# Reshaping a minibinder against a cupin barrel protein

The target was a Cupin 2 conserved barrel domain protein from Planctomycetaceae, or possibly one domain of it. Its binding site consisted mostly of loops, mixing nonpolar and charged side chains, with a methionine-rich helical stretch.

Target sequence: MTESTKDSPSAAMPQMISLSEIEAVACPCGWAQRAFGHDAGTSVSVHYTQITKAARTHYHREHQEIYVVLDHAAHATIELNGQSYPLTKLLAISIPPLVRHRIVGEATIINIVSPPFDPADEWFDSSDMNCDEMNADMNTADTSSALPMEIHHV

Starting binder, 69 residues: MRRRLSREEARRLAELLIRAYLEHQAGPQDFAPYFDSEEDAREFIRFMADARYSLEAVVDFLVEYSRRR

The predicted pose of the binder on its target:
């Protein structure tokens, strides 16, 4: 133990993790292996993401993302504010807050998220919400129970 | 959520909300009607992710939530 002062903050310790050893979790676009969440004390989280289906076009209010493309299907693209760009290996893409985006086609990326990922910071324009499909699924669920809830169109 | 949920009711709702998120990418605006506030809907979304979308964990959350507010 080095000598400490009463008010000195401790230095952050280095952390290492193999993303391939993290248990994958489902997400709307496919699968992700996520490191350095909020508990890690890092300024970013790092995600190894397998994109297997097109997500809805979305934006973030708080966080920024940087994608690094590791692999992609032959015709995979990224849409940025309504413009479509082909993916290429090692393409790096900076996606600040409020930029509407999604990947179309299959791809493998590293996603660097600052501040660390918050799944509740995902927002949609009304035209991009897939409301008809979602409402069809929600309408087939039994909502006639005593619950004082409504299914709403968004 | 204004009424206590039986576990069976919570299971039906959990299945609906998990599918809405994973299959249709539902977000805080879509979940808000099921909760007392948008903030509660956002906490629910975070909880689902932390629980890796486990049906039984989400059922437990919804039962607990319905008993508190």
């Amino acid at each position: 133990m080095t000598e400490s002062t009463k008010d000195s903050p401790s230095a952050a310790m280095p952390q290492m993790i193999s993303l391939s050893e993290i248990e994958a979790v489902a997400c709307p676009c496919g699968w992700a292996q996520r490191a350095f969440g909020h508990d890690a004390g890092t300024s970013v989280s790092v995600h190894y993401t397998q994109i297997t289906k097109a997500a809805r076009t979305h934006y973030h209010r708080e966080h920024q993302e940087i994608y690094v493309v590791l692999d992609h299907a032959a015709h995979a693209t990224i849409e940025l504010n309504g413009q479509s760009y082909p993916l290429t290996k090692l393409l790096a893409i900076s996606i600040p807050p409020l930029v509407r985006h999604r990947i179309v086609g299959e791809a493998t990326i590293i996603n660097i998220v600052s501040p660390p990922f918050d799944p509740a910071d995902e927002w949609f324009d009304s035209s991009d919400m897939n409301c008809d499909e979602m409402n069809a699924d929600m309408n087939t669920a039994d909502t006639s129970s005593a619950l004082p809830m409504e299914i709403h169109h968004v | 959520m204004r009424r206590r949920l039986s576990r069976e009711e919570a299971r039906r709702l959990a299945e609906l909300l998990i599918r809405a998120y994973l299959e249709h990418q539902a977000g805080p605006q879509d979940f808000a009607p099921y909760f007392d506030s948008e903030e509660d809907a956002r906490e629910f979304i975070r909880f689902m992710a932390d629980a890796r979308y486990s049906l039984e964990a989400v059922v437990d959350f919804l039962v607990e939530y319905s008993r508190r507010r």

All structures and binding effects here were predicted by computation, not measured. In each round, a script mutated the working design, meaning the best binder so far, and only improvements were carried forward.

## Round 1: Position 3

With R to P at position 3, the binder was predicted to bind less tightly. The loop arginine had rested against target P148, whereas the variant could not be placed reliably. Proline may have cost that contact or restricted the loop's shape.

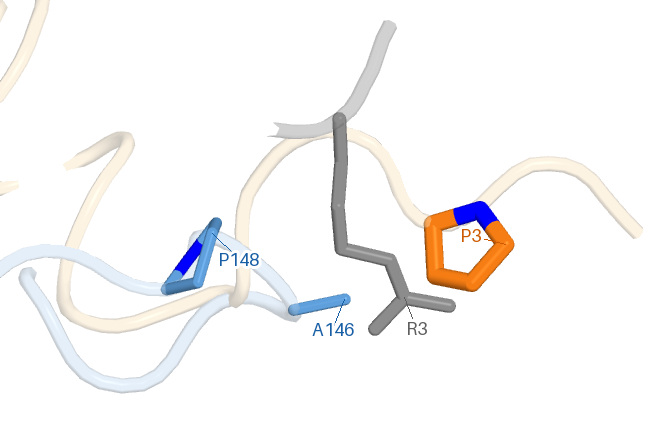
R to P at position 3, overlaid on the earlier pose, with the old side chain gray, the new one orange and target A146 and P148 blue. The close-ups each come from a single predicted structure, whose polar contacts are dashed; the text counts only contacts that most of the models share.

## Round 2: Positions 28 and 46

Together, P to W at position 28 and R to Y at position 46 were expected to weaken the complex greatly. Binder P28 had touched target W123, while R46 lay along target D118, P119 and A120, forming a salt bridge with the aspartate. No dependable pose emerged, and either mutation could have been responsible.

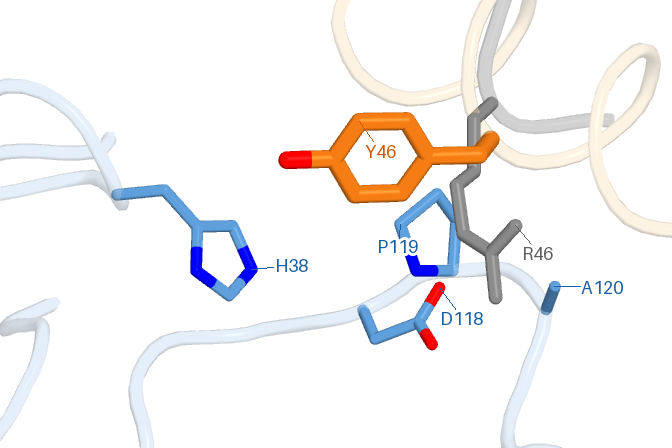
R to Y at position 46, overlaid on the earlier pose near target D118, P119 and A120.

## Round 3: Position 45

One would expect the variant with I to P at position 45 to bind far more weakly than the working design. The isoleucine in helix 3 had covered target P119 and A120, and the variant's placement was uncertain. Proline lacks the backbone NH that helices rely on, so it probably disturbed both helix and packing.

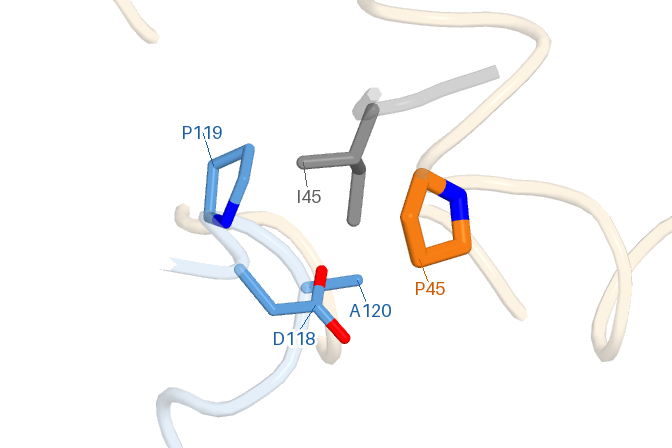
I to P at position 45, overlaid on the earlier pose near target P119 and A120.

## Round 4: Position 49

With A to Y at position 49, the modelled binder held the target more tightly. Alanine in helix 3 had reached only target P119, but tyrosine also met R34 and F117. Its broad ring apparently outweighed the packing lost at binder A20, H24 and R46 as the pose shifted. This became the working design.

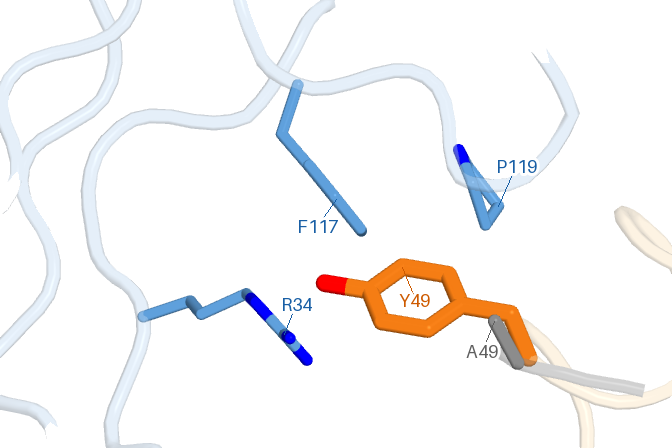
A to Y at position 49, with target R34, F117 and P119.

## Round 5: Position 46

Alone, R to Y at position 46 was expected to weaken the complex. Arginine had paired with target D118 and leaned on A120, and the variant found no convincing fit. A neutral tyrosine cannot form that salt bridge, which suggests the charge mattered.

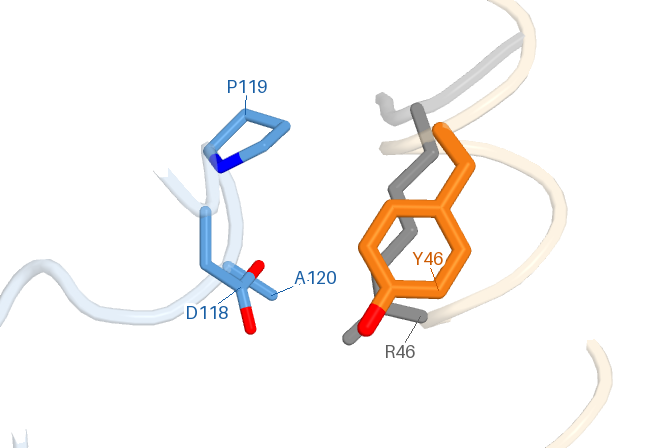
R to Y at position 46, with target D118, P119 and A120.

## Round 6: Positions 27 and 30

One would expect much weaker binding from G to V at position 27 with D to E at position 30. The loop glycine had grazed target R56 and F124, and the helix 2 aspartate had formed a salt bridge with R56. Valine may have strained the loop, or the longer glutamate misaligned the bridge, but the pose was too uncertain to tell.

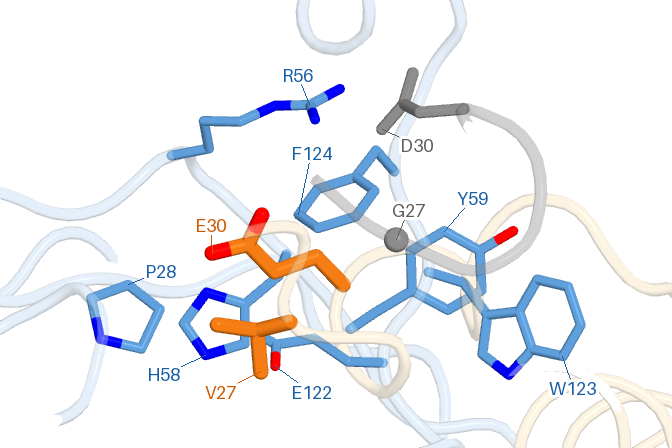
G to V at position 27 and D to E at position 30, overlaid on the earlier pose near target R56 and F124.

## Round 7: Positions 35 and 49

With F to P at position 35 and Y to A at position 49, predicted binding weakened. The pose moved, and neither residue at loop position 35 steadily touched the target. Alanine kept target P119 but gave up R34 and F117, consistent with the ring's value in round 4, though proline may also have contributed.

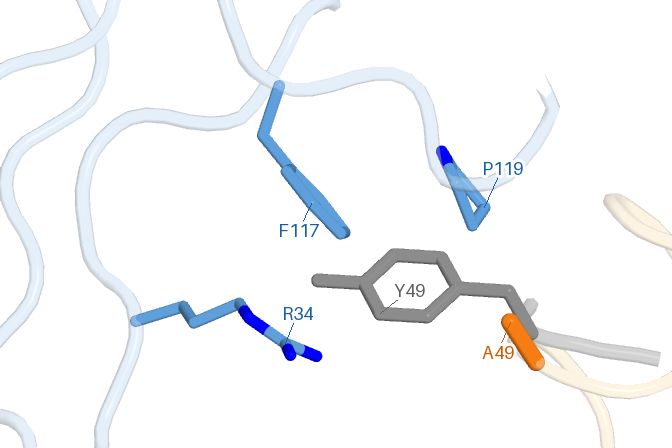
Y to A at position 49, with target R34, F117 and P119.

## Round 8: Position 20

Changing A to M at position 20 was expected to leave the complex about as strong. Alanine in helix 1 had brushed target M138, while methionine settled against M134 in a shifted pose. The added nonpolar contact brought no clear benefit, so alanine stayed.

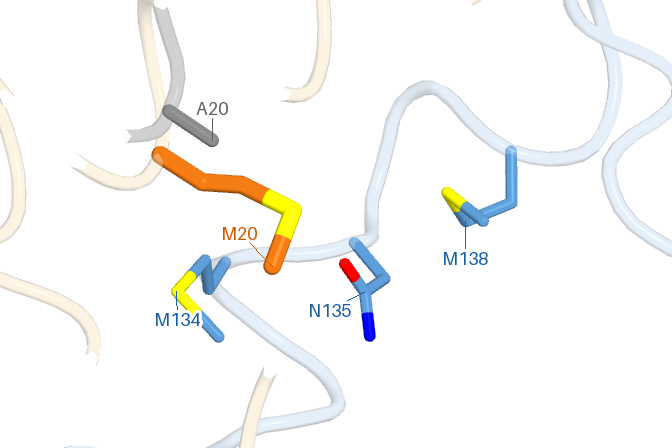
A to M at position 20, with target M134 and M138.

## Round 9: Positions 29 and 45

One would expect Q to E at position 29 plus I to T at position 45 to loosen binding sharply. Glutamine had lain against target W123, and isoleucine against P119 and A120. The variant had no trustworthy pose. Both mutations put more polar groups beside largely nonpolar surfaces, so either might explain the loss.

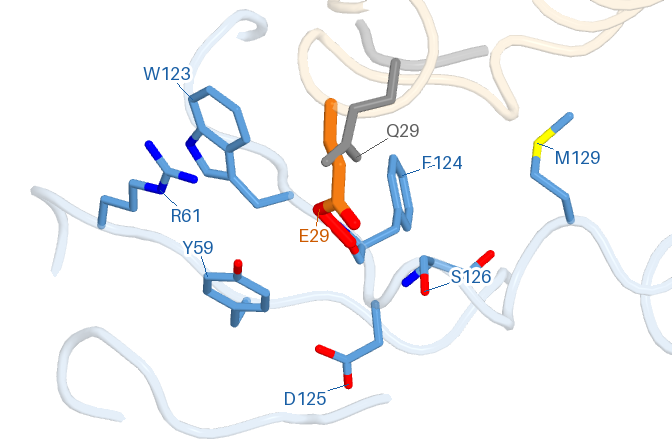
Q to E at position 29, with target R61, W123 and F124.

## Round 10: Position 35

With only F to P at position 35, the binder was predicted to bind less tightly. The pose shifted, but neither residue held a steady target contact, so direct contacts do not explain this. Phenylalanine may have supported the binder's own fold.

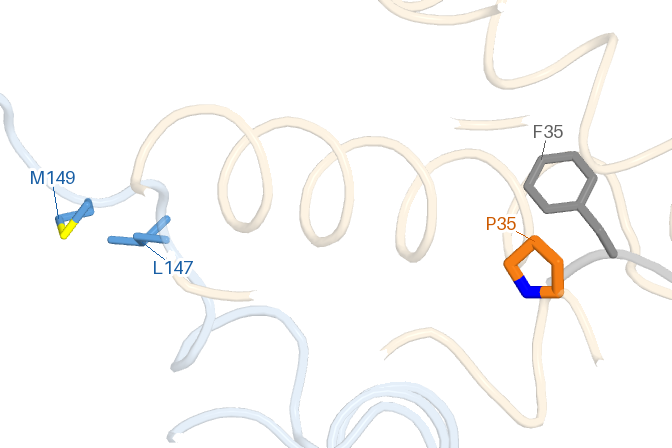
F to P at position 35, with target L147 and M149.

## Round 11: Position 24

The mutation H to D at position 24 was expected to leave binding roughly unchanged, and was not kept. Histidine in helix 1 had met target E133 and M134, whereas aspartate only skimmed R56 and M149. The binder also shifted, losing contacts that included its D30 salt bridge to target R56. Why these losses cost so little is unclear.

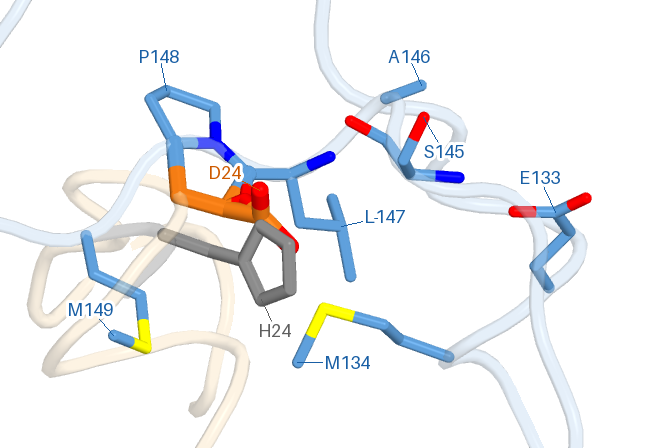
H to D at position 24, with target E133, M134 and M149.

## Round 12: Positions 33 and 46

One would expect far weaker binding with P to I at position 33 and R to H at position 46. The helix 2 proline had no lasting target contact, while arginine had paired with target D118. The variant could not be positioned with confidence. Shorter, mostly neutral histidine would probably replace that pairing poorly, though isoleucine may also have altered helix 2.

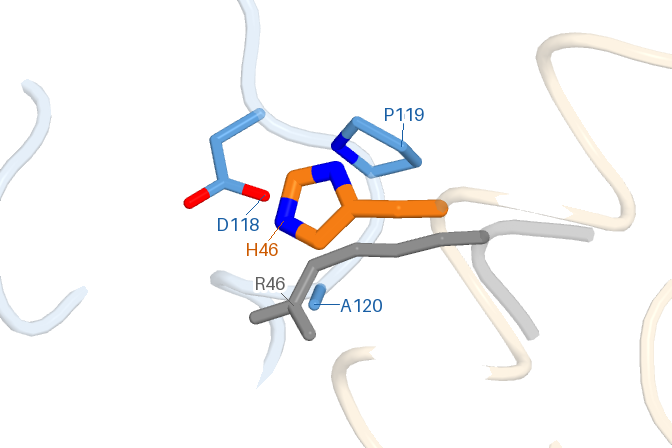
R to H at position 46, with target D118, P119 and A120.

## Round 13: Position 24

With H to R at position 24, the modelled binder bound about as tightly, so histidine stayed. Packing against target E133 and M134 gave way to glancing contact with R56 and M129, and the shifted binder lost its Q25 hydrogen bond to target E122. Tolerance of either charge suggested that position 24 contributed little.

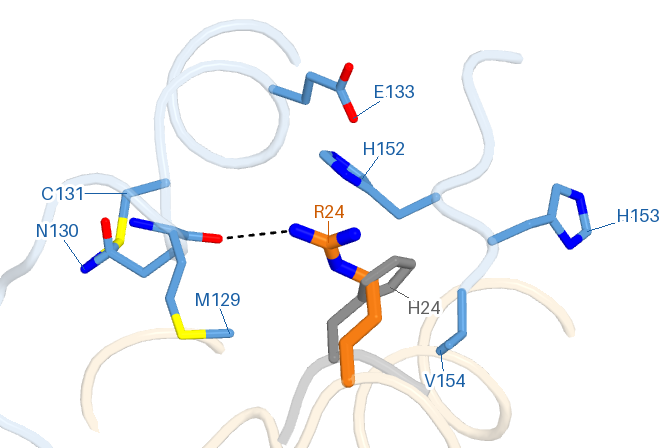
H to R at position 24, with target M129 and E133.

## Round 14: Position 25

Changing Q to G at position 25 was expected to strengthen the complex. The loop glutamine had packed against target P28, A55, R56, E122 and F124, with hydrogen bonds to R56, H58 and E122. Glycine retained just the backbone hydrogen bond to R56, so contacts do not explain the gain. Its flexibility may have eased the binder into its new pose. G25 joined Y49 in the working design.

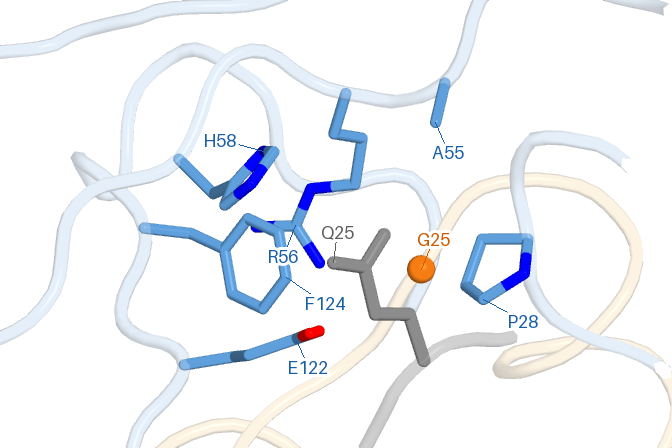
Q to G at position 25, with target R56, H58 and E122.

## Round 15: Position 52

One would expect the variant with R to N at position 52 to bind more weakly. The loop arginine had formed a salt bridge with target E23, while the shorter, neutral asparagine scarcely reached V25. The binder shifted, gaining some contacts but losing packing on target W123 and the bridge from binder R42 to target D118. The cost may therefore have been spread across the interface.

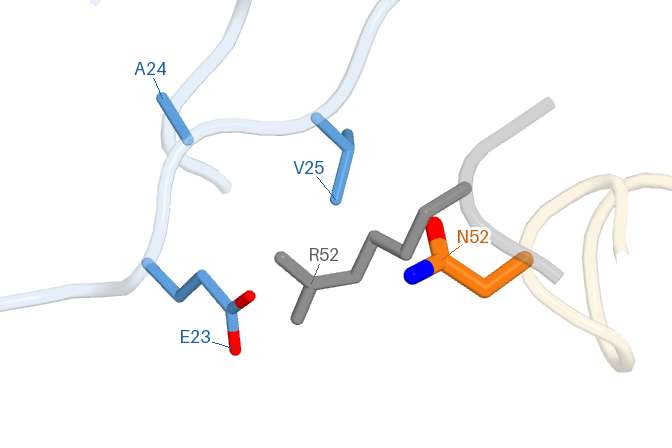
R to N at position 52, with target E23 and V25.

## Round 16: Positions 34 and 42

Combining Y to Q at position 34 with R to P at position 42 was expected to weaken the complex severely. In helix 2, tyrosine's packing and hydrogen bond with target M134 gave way to glutamine's contacts with N135 and M138. Proline lost arginine's salt bridges to target E62 and D118 and hardly met A120. It may have distorted helix 3 in the shifted complex, but neither mutation was tested alone.

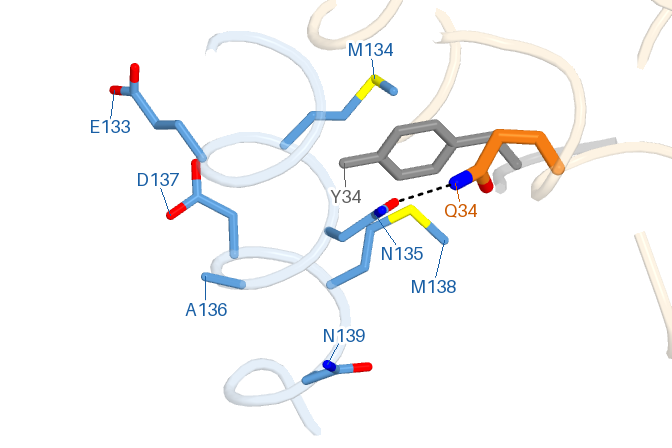
Y to Q at position 34, with target M134, N135 and M138.

## Round 17: Positions 42 and 47

With R to M at position 42 and F to A at position 47, predicted binding tightened. Methionine gave up the bridges to target E62 and D118 but packed against A120 and W123, surfaces suited to a flexible nonpolar chain. Position 47, also in helix 3, had no steady target contact before or after. As the pose shifted, binder Y49 gained a hydrogen bond to target R34, and binder Y53 to the backbone of target A26. Both mutations were kept, their separate contributions unknown.

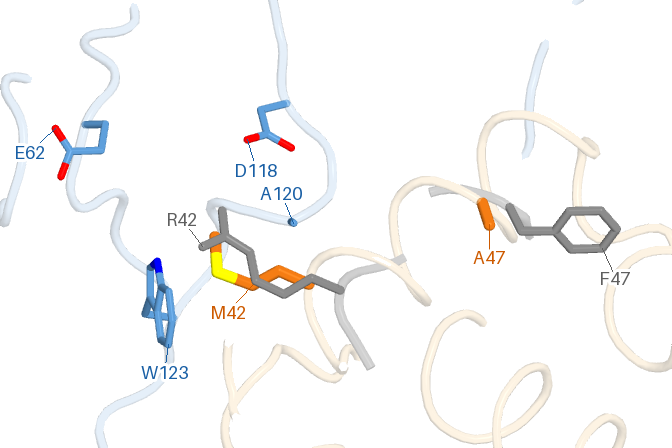
R to M at position 42 and F to A at position 47, with target E62, D118, A120 and W123.

## Round 18: Position 54

The mutation S to D at position 54 was expected to make little difference to the complex. Neither residue at this loop position consistently touched the target, so the new charge probably had no partner. Serine stayed.

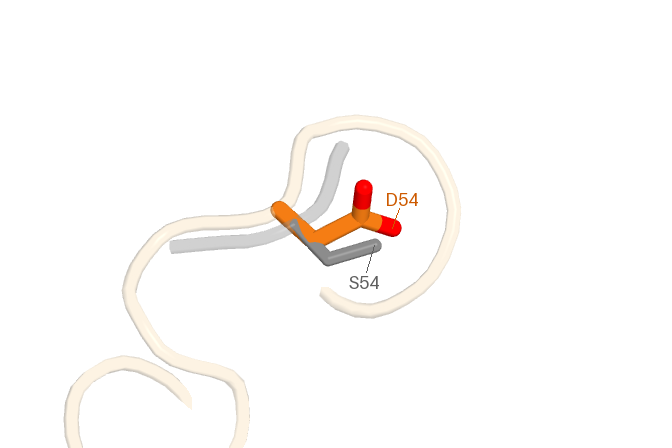
S to D at position 54, with no target residue close enough to draw.

## Round 19: Positions 1 and 24

One would expect weaker binding from M to Q at position 1 with H to L at position 24. Position 1 made no steady target contact either way. Histidine by now only grazed target R56, whereas leucine packed against E133 and M134. Binder A20 gained contact with target M134, and binder Y49 lost target V25. These contacts do not clearly explain the decline, and the pair was dropped.

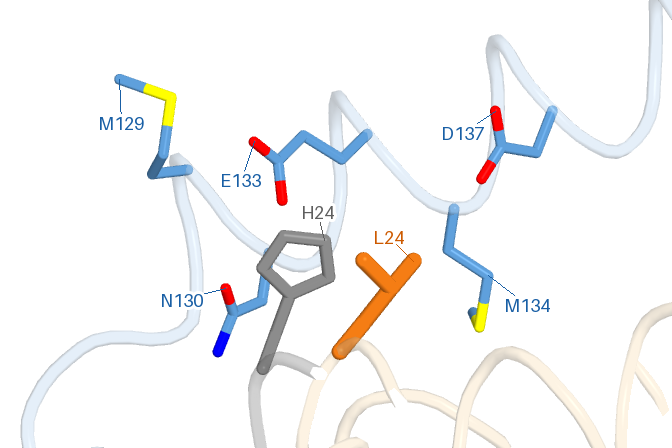
H to L at position 24, with target E133 and M134.

## What this target wants from a binder

The best design came from round 17 and was predicted to bind far better than the start, with a confidently modelled interface. It carried Q to G at position 25, R to M at 42, F to A at 47 and A to Y at 49.

Final binder: MRRRLSREEARRLAELLIRAYLEHGAGPQDFAPYFDSEEDAMEFIRAMYDARYSLEAVVDFLVEYSRRR

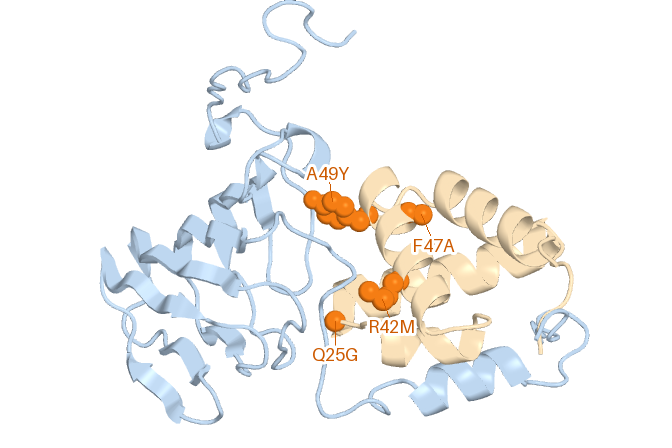
The final complex, with the target pale blue, the binder pale orange and side chains that differ from the start as orange spheres.

The predictions favored a largely nonpolar face on helix 3. That meant a large aromatic at binder position 49 against target V25, R34, F117 and P119, and isoleucine at 45 over target P119 and A120. Methionine at 42, against target A120 and W123, was favored together with alanine at 47. Arginine was preferred at 46, beside target D118, and at 52, although that residue ended up against target V25 without its earlier salt bridge.

Elsewhere, the models favored glycine at binder position 25, its backbone bonded to target R56. Binder D30 paired with that same arginine, binder P28 and Q29 met target W123, and binder L13, L16, F31 and Y34 covered the patch formed by target M134 and M138. None of these supporting residues was tested alone.

The predictions argued against new prolines at 3, 35 and 45, and possibly 42, and against removing the positive charge at 46 or 52. Extra contacts alone were a poor guide: added packing at position 20 gained nothing clear, while removing a well-connected side chain at 25 improved predicted binding.